User: The target is a bacterial universal stress protein.

Target sequence: MYKKILAPIDGSPTSARGLEEAIKLAKGTGGTLRLVHVVNEFVMDSAYAFPQYYEQVIAAMRKSGADLLAEAVAAVRKQGVECDSQLMETVGGRAADAIVAEARRWPADLIVLGTHGRRGLRRLALGSDAEMVLRSSPVPVLLVRETPEAA

Starting nanobody: AVQLQASGGGFVQPGGSLRLSCAASGFVSSILISGWFRQAPGKEREFVSAINLSDGSAYYADSVKGRFTISRDNSKNTVYLQMNSLRAEDTATYYCAALALNPYFPSIVDLYWGQGTQVTVSS

This is the structural model for those sequences.
């Protein structure tokens, strides 16, 4: 039964929808959530303009991610669901690798992901991280879609 | 998004001074680092100076140390480059740039560029 649910969040509406479903599921199972945010140090292309400030930029990203997690944890607990959080970072790797590793370590028995429903260049696109999590996950993955039903 | 407006270029004799301004608009509270680059005709764009908007720490290219001073006025969302003792080799188009956290996705950092302002040092 799904009692240890891993919920990656990144501040997007898509991840917020994923978290909403994770909360509902944890209420039904009496389970616990672990909220995770991955700081993506792949910002190096943008940071090449100002390499003297690399550590300060990474510190700012860490702080913003920590603030995001703290706010989300408070919101989850306000709904009566037990949760904690983990700020993670990856150097040159993918967020999916960090997420899958945490699912093994904790361990999780479910990962809940939001899927992106943007229609820009592609009709339907899982982000590359979500696709990689699906392929590598040691546990079931619940995908939560934003795409509205077509008329 | 962040928009940058550079101004203050012009013609000056060697030894003269100019002050460039880079005014930011849009989501300015996310800007971490702002700075100046320059490009002379036929050359690659090169770093001139940068400042951390939080603590005021500044860096300078060796070619401008002691002659140029970068500063910020956070109340006006503006960064300044005071250029003293100008030389012919300082002639270039000067571009301001800013590195900012994405306001909705804190794991993303974006780089923004202003349009150039021309500095010509002629004798």
């Amino acid at each position: 039964m799904y009692k240890k649910i891993l919920a990656p969040i990144d501040g997007s509406p898509t991840s917020a929808r994923g978290l909403e479903e994770a909360i509902k599921l944890a209420k039904g199972t009496g389970g616990t959530l672990r909220l995770v945010h991955v700081v993506n140090e792949f910002v190096m292309d943008s940071a090449y303009a100002f390499p003297q400030y690399y550590e300060q930029v990474i510190a700012a990203m860490r702080k913003s991610g920590a603030d995001l997690l703290a706010e989300a944890v408070a919101a989850v607990r306000k709904q009566g669901v037990e949760c904690d959080s983990q700020l993670m970072e990856t150097v040159g790797g993918r967020a999916a690798d960090a997420i899958v590793a945490e699912a093994r370590r904790w361990p999780a028995d479910l990962i809940v992901l939001g899927t992106h429903g943007r229609r820009g260049l592609r009709r339907l696109a899982l982000g590359s991280d979500a696709e990689m999590v699906l392929r590598s996950s040691p546990v079931p993955v619940l995908l939560v879609r934003e795409t509205p039903e077509a008329a | 998004a962040v928009q940058l407006q550079a101004s203050g270029g012009g013609f000056v004799q060697p030894g003269g001074s100019l002050r460039l301004s880079c005014a930011a608009s849009g989501f300015v509270s996310s800007i971490l680092i702002s700075g100046w680059f320059r490009q002379a005709p036929g050359k690659e764009r090169e770093f001139v100076s940068a400042i951390n908007l939080s603590d005021g720490s500044a860096y300078y290219a060796d070619s401008v140390k002691g002659r140029f001073t970068i500063s910020r006025d956070n109340s006006k969302n503006t960064v300044y480059l005071q250029m003293n003792s100008l030389r012919a080799e300082d002639t270039a188009t000067y571009y301001c740039a800013a590195l900012a956290l994405n306001p909705y996705f804190p794991s993303i950092v974006d780089l923004y560029w202003g349009q150039g302002t021309q500095v010509t040092v002629s004798s």

All structures and binding outcomes here are predicted, not measured. How does the first candidate, Y59R+L111V, fare?

Advisor: It is a predicted loss, so the starting design remains the parent, the best design so far. R59 still lies against target Q52 and Y53, and V111 against target A49. However, binder N52 and S57 lose their hydrogen bonds to Y53, which may outweigh a new one from R59 to the target's Q52 backbone.

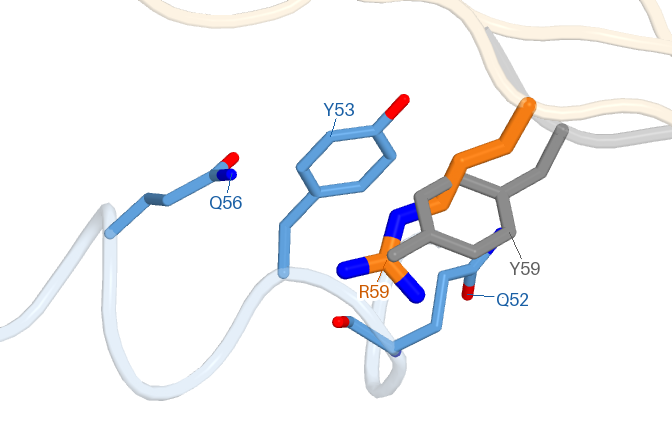
Y59R, with the old side chain gray, the new one orange, and target Q52, Y53 and Q56 blue. The close-ups each come from a single predicted structure, whose polar contacts are dashed; only those that persist from model to model count as bonds in the text.

User: What about I33Y+L111F?

Advisor: This candidate is predicted to bind much more weakly. In the parent, I33 rests on target F50 and Y53, and L111 on target A49. Larger rings may crowd that patch, but no reliable complex emerges to show it.

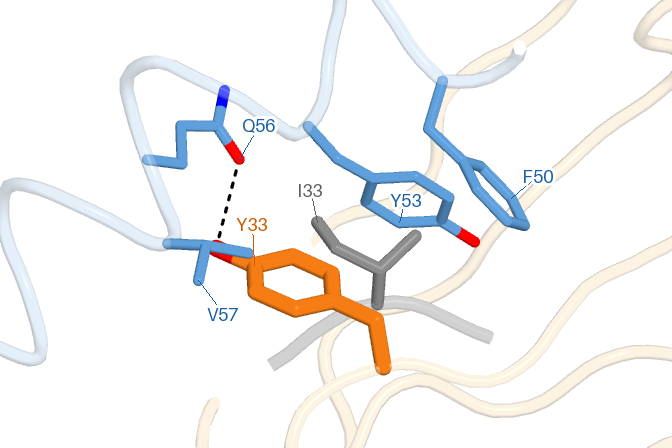
I33Y beside target F50, Y53, Q56 and V57.

User: And S57Y+Y59Q?

Advisor: Predicted binding is essentially unchanged, and the parent stays. Y57 keeps the backbone hydrogen bond to target Y53. Q59 still meets target Q52 and Y53 and adds a hydrogen bond to Y53, while binder N52 loses one, perhaps an even trade.

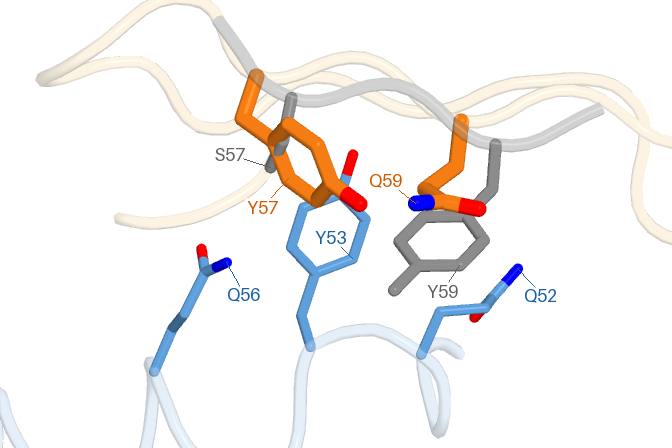
S57Y+Y59Q with target Q52, Y53 and Q56.

User: What does Y104G+P106A do?

Advisor: It brings a large predicted gain and becomes the parent. Binder position 104 only grazes target D10, G11 and S12, before and after. Whereas P106 leans on target S64, A106 forms a backbone-to-backbone hydrogen bond with target D10 and touches L68. Binder S107 now contacts target H37 and V39, hydrogen-bonding to the histidine, although binder L32 and L101 lose some packing. Removing a bulky ring and a rigid proline may let the CDR3 loop settle closer, but neither swap can be credited alone.

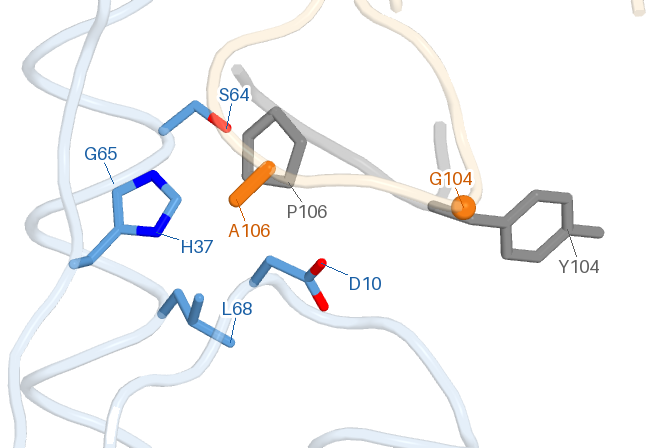
Y104G+P106A near target D10, H37, S64 and L68.

User: How about I51M+N52F?

Advisor: Binding is predicted to weaken, so neither swap is kept. M51, like the isoleucine, only brushes target Y53, while F52 keeps its Y53 contacts and adds target Q56. Farther away, binder F105 shifts from target S12 to P8, V38 and I99, and A106 lets go of target D10 and L68. That rearrangement may be the cost.

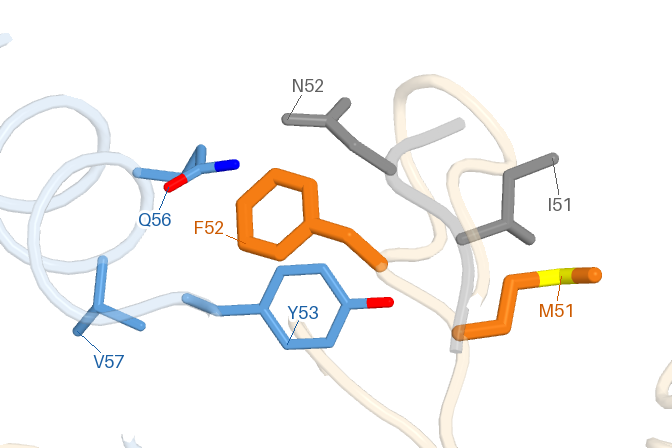
I51M+N52F with target Y53, Q56 and V57.

User: What happens with Y59V+A106Q?

Advisor: The result is a predicted loss against the parent. V59 retains target Q52 and Y53, but Q106 leaves target D10 and L68 for V38, N40 and A95. Binder S107 also loosens its hold on target H37 and M61. Glutamine may be too long for the space alanine occupies.

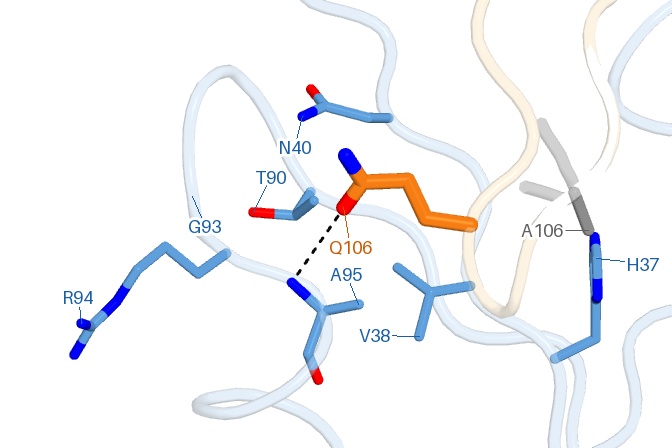
A106Q near target V38, N40 and A95, with the old binder laid onto the new pose.

User: And N52L+F105R?

Advisor: This candidate is predicted to bind more tightly and is the new parent. L52 preserves the contacts with target Y53 and adds packing against Q56. Where F105 rests on target S12, the positively charged R105 forms a salt bridge with target D10, and binder G104 gains a backbone hydrogen bond to S12. Charge pairing and extra packing could both contribute.

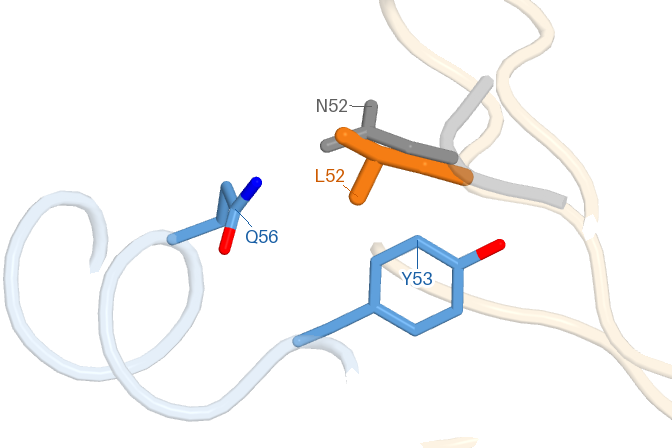
N52L beside target Y53 and Q56.

User: What comes of L52I+A106L?

Advisor: A large predicted loss, so the parent stands. With no dependable pose, the new contacts are unknown. Leucine may not fit where A106 meets target D10 and L68, though isoleucine's different branching could also disturb packing against target Y53 and Q56.

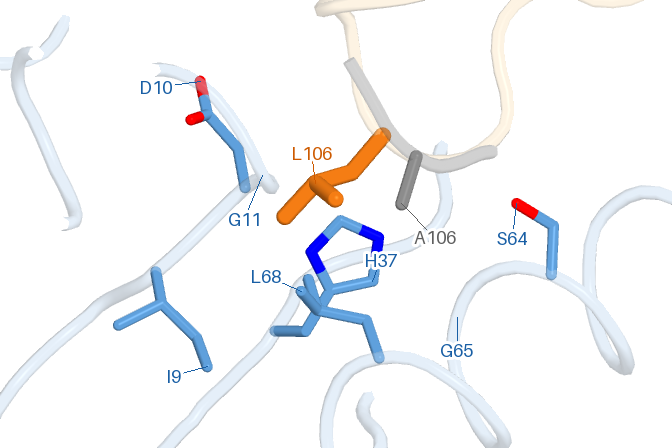
A106L laid onto the parent's pose, near target D10, G65 and L68.

User: How does L32W+D110H compare?

Advisor: Predicted binding is far weaker than the parent's. W32 keeps target A60 and adds V57, while H110 gives up the aspartate's faint touch on target S46. Binder L52 loses target Q56, and S107 loses hydrogen bonds to target S64 and G65. The bulky tryptophan may displace the binder along this helix, but the swaps cannot be separated.

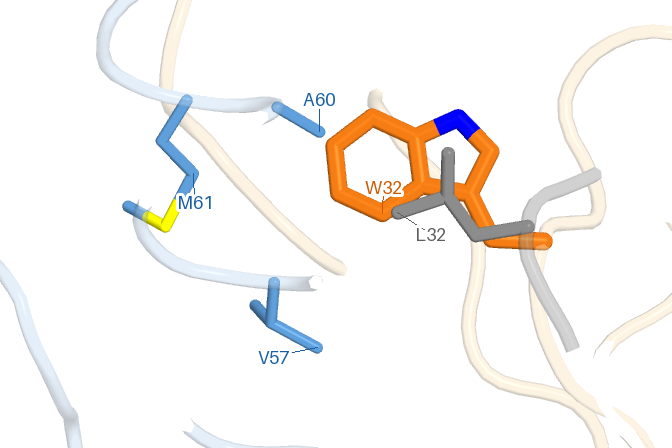
L32W with target V57, A60 and M61.

User: What about L52T+S107R?

Advisor: It gives a large predicted loss and is dropped. The parent's S107 nestles against target H37, V39 and M61, with hydrogen bonds to H37, M61, S64 and G65. Of these, R107 keeps only packing against H37, suggesting that arginine is too large. T52 loses target Q56 and the hydrogen bond to Y53, and binder R105's salt bridge also disappears.

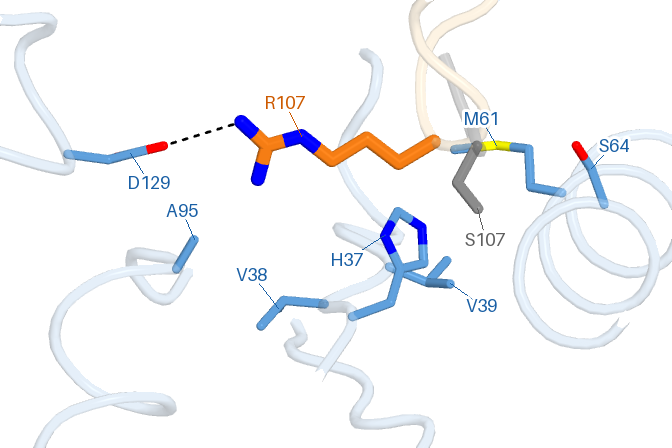
S107R among target H37, V39, M61 and S64.

User: And S34P+S107R?

Advisor: This too is predicted to bind far more weakly, and it cannot be placed reliably on the target. Binder S34 hardly touches target F50, but proline could distort the backbone there. The shared S107R casts suspicion on arginine without isolating it.

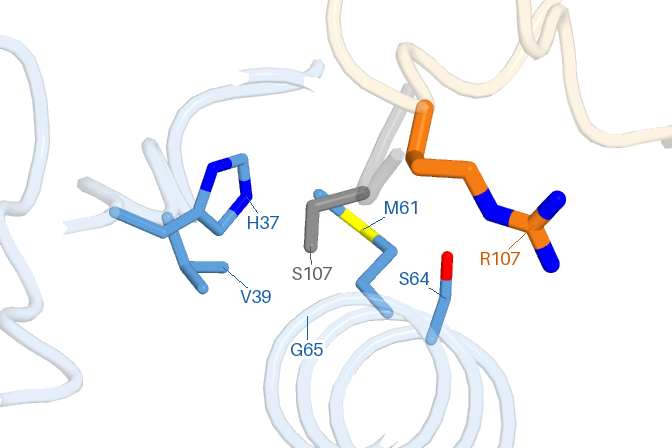
S107R laid onto the parent's pose, beside target H37, V39 and M61.

User: What does S34V+I51Y change?

Advisor: Predicted binding stays about level, and the parent is retained. Before and after, binder position 34 only skims target F50, and position 51 target Y53, which may explain their tolerance.

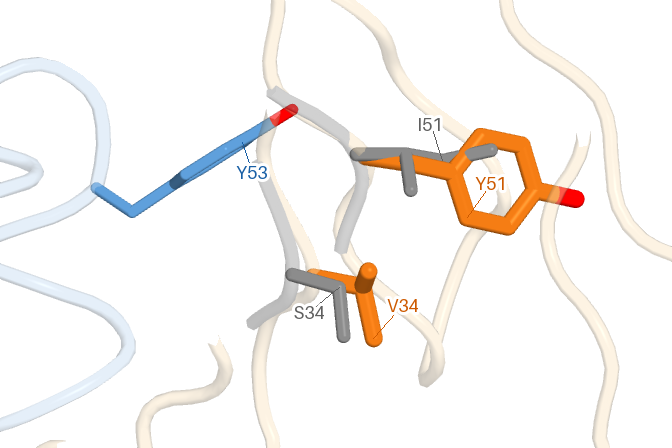
S34V+I51Y with target Y53.

User: How does G35P+S107G fare?

Advisor: It suffers a large predicted loss, with no trustworthy pose. Glycine removes the serine hydroxyl from the hydrogen-bonding site around target H37. Proline might also strain the binder where G35 lies near target F50, so either swap could be responsible.

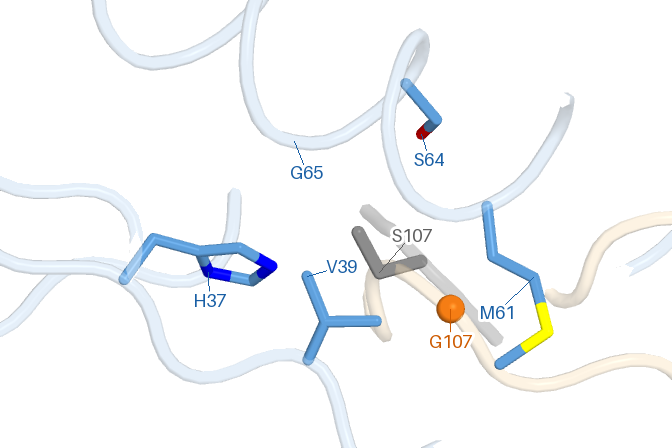
S107G laid onto the parent's pose, near target H37, M61 and G65.

User: And Y59I+A106T?

Advisor: Much weaker binding is predicted, leaving the parent in place. I59 maintains contact with target Q52 and Y53. T106, however, trades target D10 and L68 for S64, and binder S107 loses target H37 and V39. This resembles the starting arrangement with proline, suggesting that even threonine is too bulky at 106.

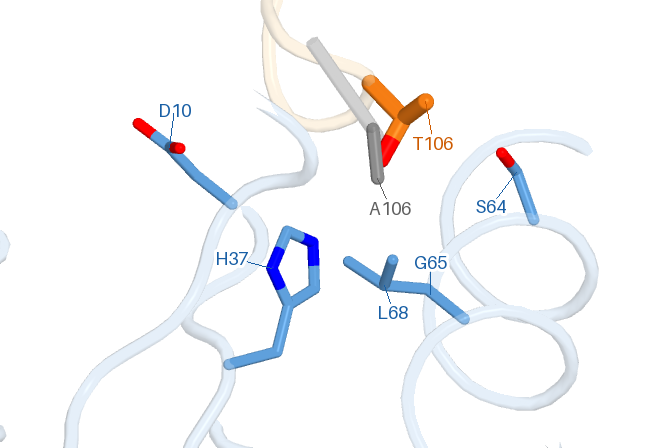
A106T with target D10, H37, S64 and L68.

User: What about L101Y+R105Y?

Advisor: The predicted loss is large, and neither swap carries forward. L101 lies against target S64, whereas Y101 only brushes it and H37. Y105 gains packing against target P8, I9, D10 and L113, plus hydrogen bonds to V38 and G114, but gives up the salt bridge. The backbone bonds from binder G104 and A106 to target S12 and D10 vanish too, and the new contacts apparently do not compensate.

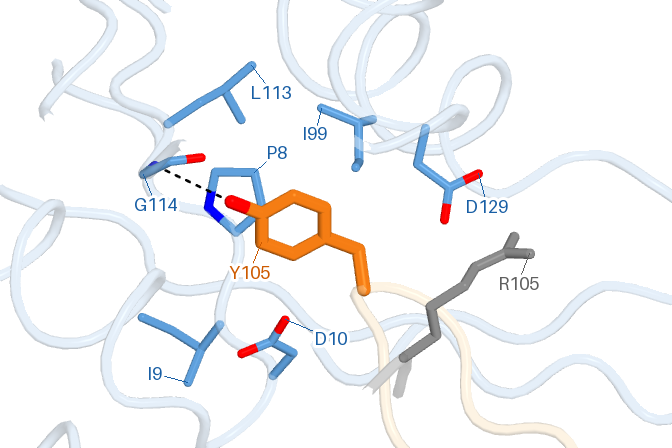
R105Y near target P8, I9, D10 and L113, with the old binder laid onto the new pose.

User: And S34M+L53I?

Advisor: There is no appreciable predicted change, so the parent stays. M34 loses serine's marginal touch on target F50, and binder position 53 makes no lasting contact with either side chain. Both swaps seem peripheral to the interface.

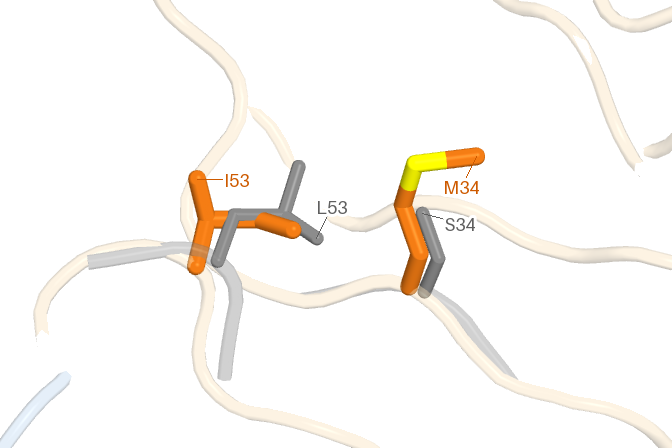
S34M+L53I, with no target residue close enough to draw.

User: Which design is best overall?

Advisor: The one carrying N52L+Y104G+F105R+P106A. It is predicted to bind much more tightly than the start, with a confidently modelled interface.

Final sequence: AVQLQASGGGFVQPGGSLRLSCAASGFVSSILISGWFRQAPGKEREFVSAILLSDGSAYYADSVKGRFTISRDNSKNTVYLQMNSLRAEDTATYYCAALALNPGRASIVDLYWGQGTQVTVSS

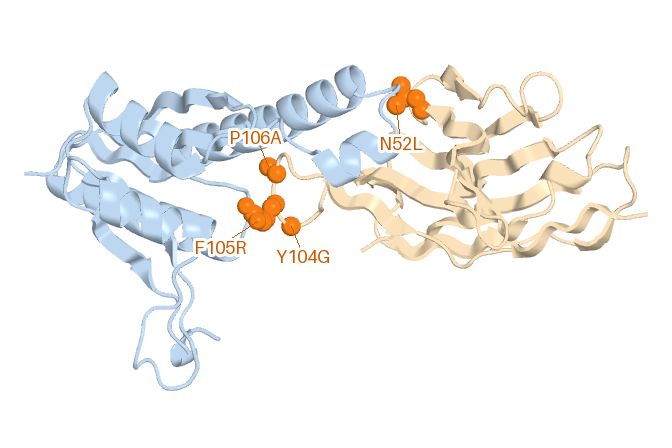
The final complex, with the target pale blue, the binder pale orange and the side chains changed from the start as orange spheres.

User: What does this target want from a binder?

Advisor: The predictions favor hydrophobic cover for target A49, F50, Y53, V57 and M61, supplied by binder I33, F37, L52, Y59, L99, V109 and L111. They also favor a closely fitting CDR3: glycine at 104 and alanine at 106 making backbone bonds to target S12 and D10, a positive arginine at 105 pairing with D10, and a small polar serine at 107 between target H37 and the neighboring helix.

Binder positions 34, 51 and 53 tolerate some variety. The predictions argue against residues larger than alanine at 106, arginine or glycine at 107, proline at 34 or 35, and large aromatics at 32, 33, 101 or 111. Because every candidate pairs two swaps, each of these single-position preferences remains an inference.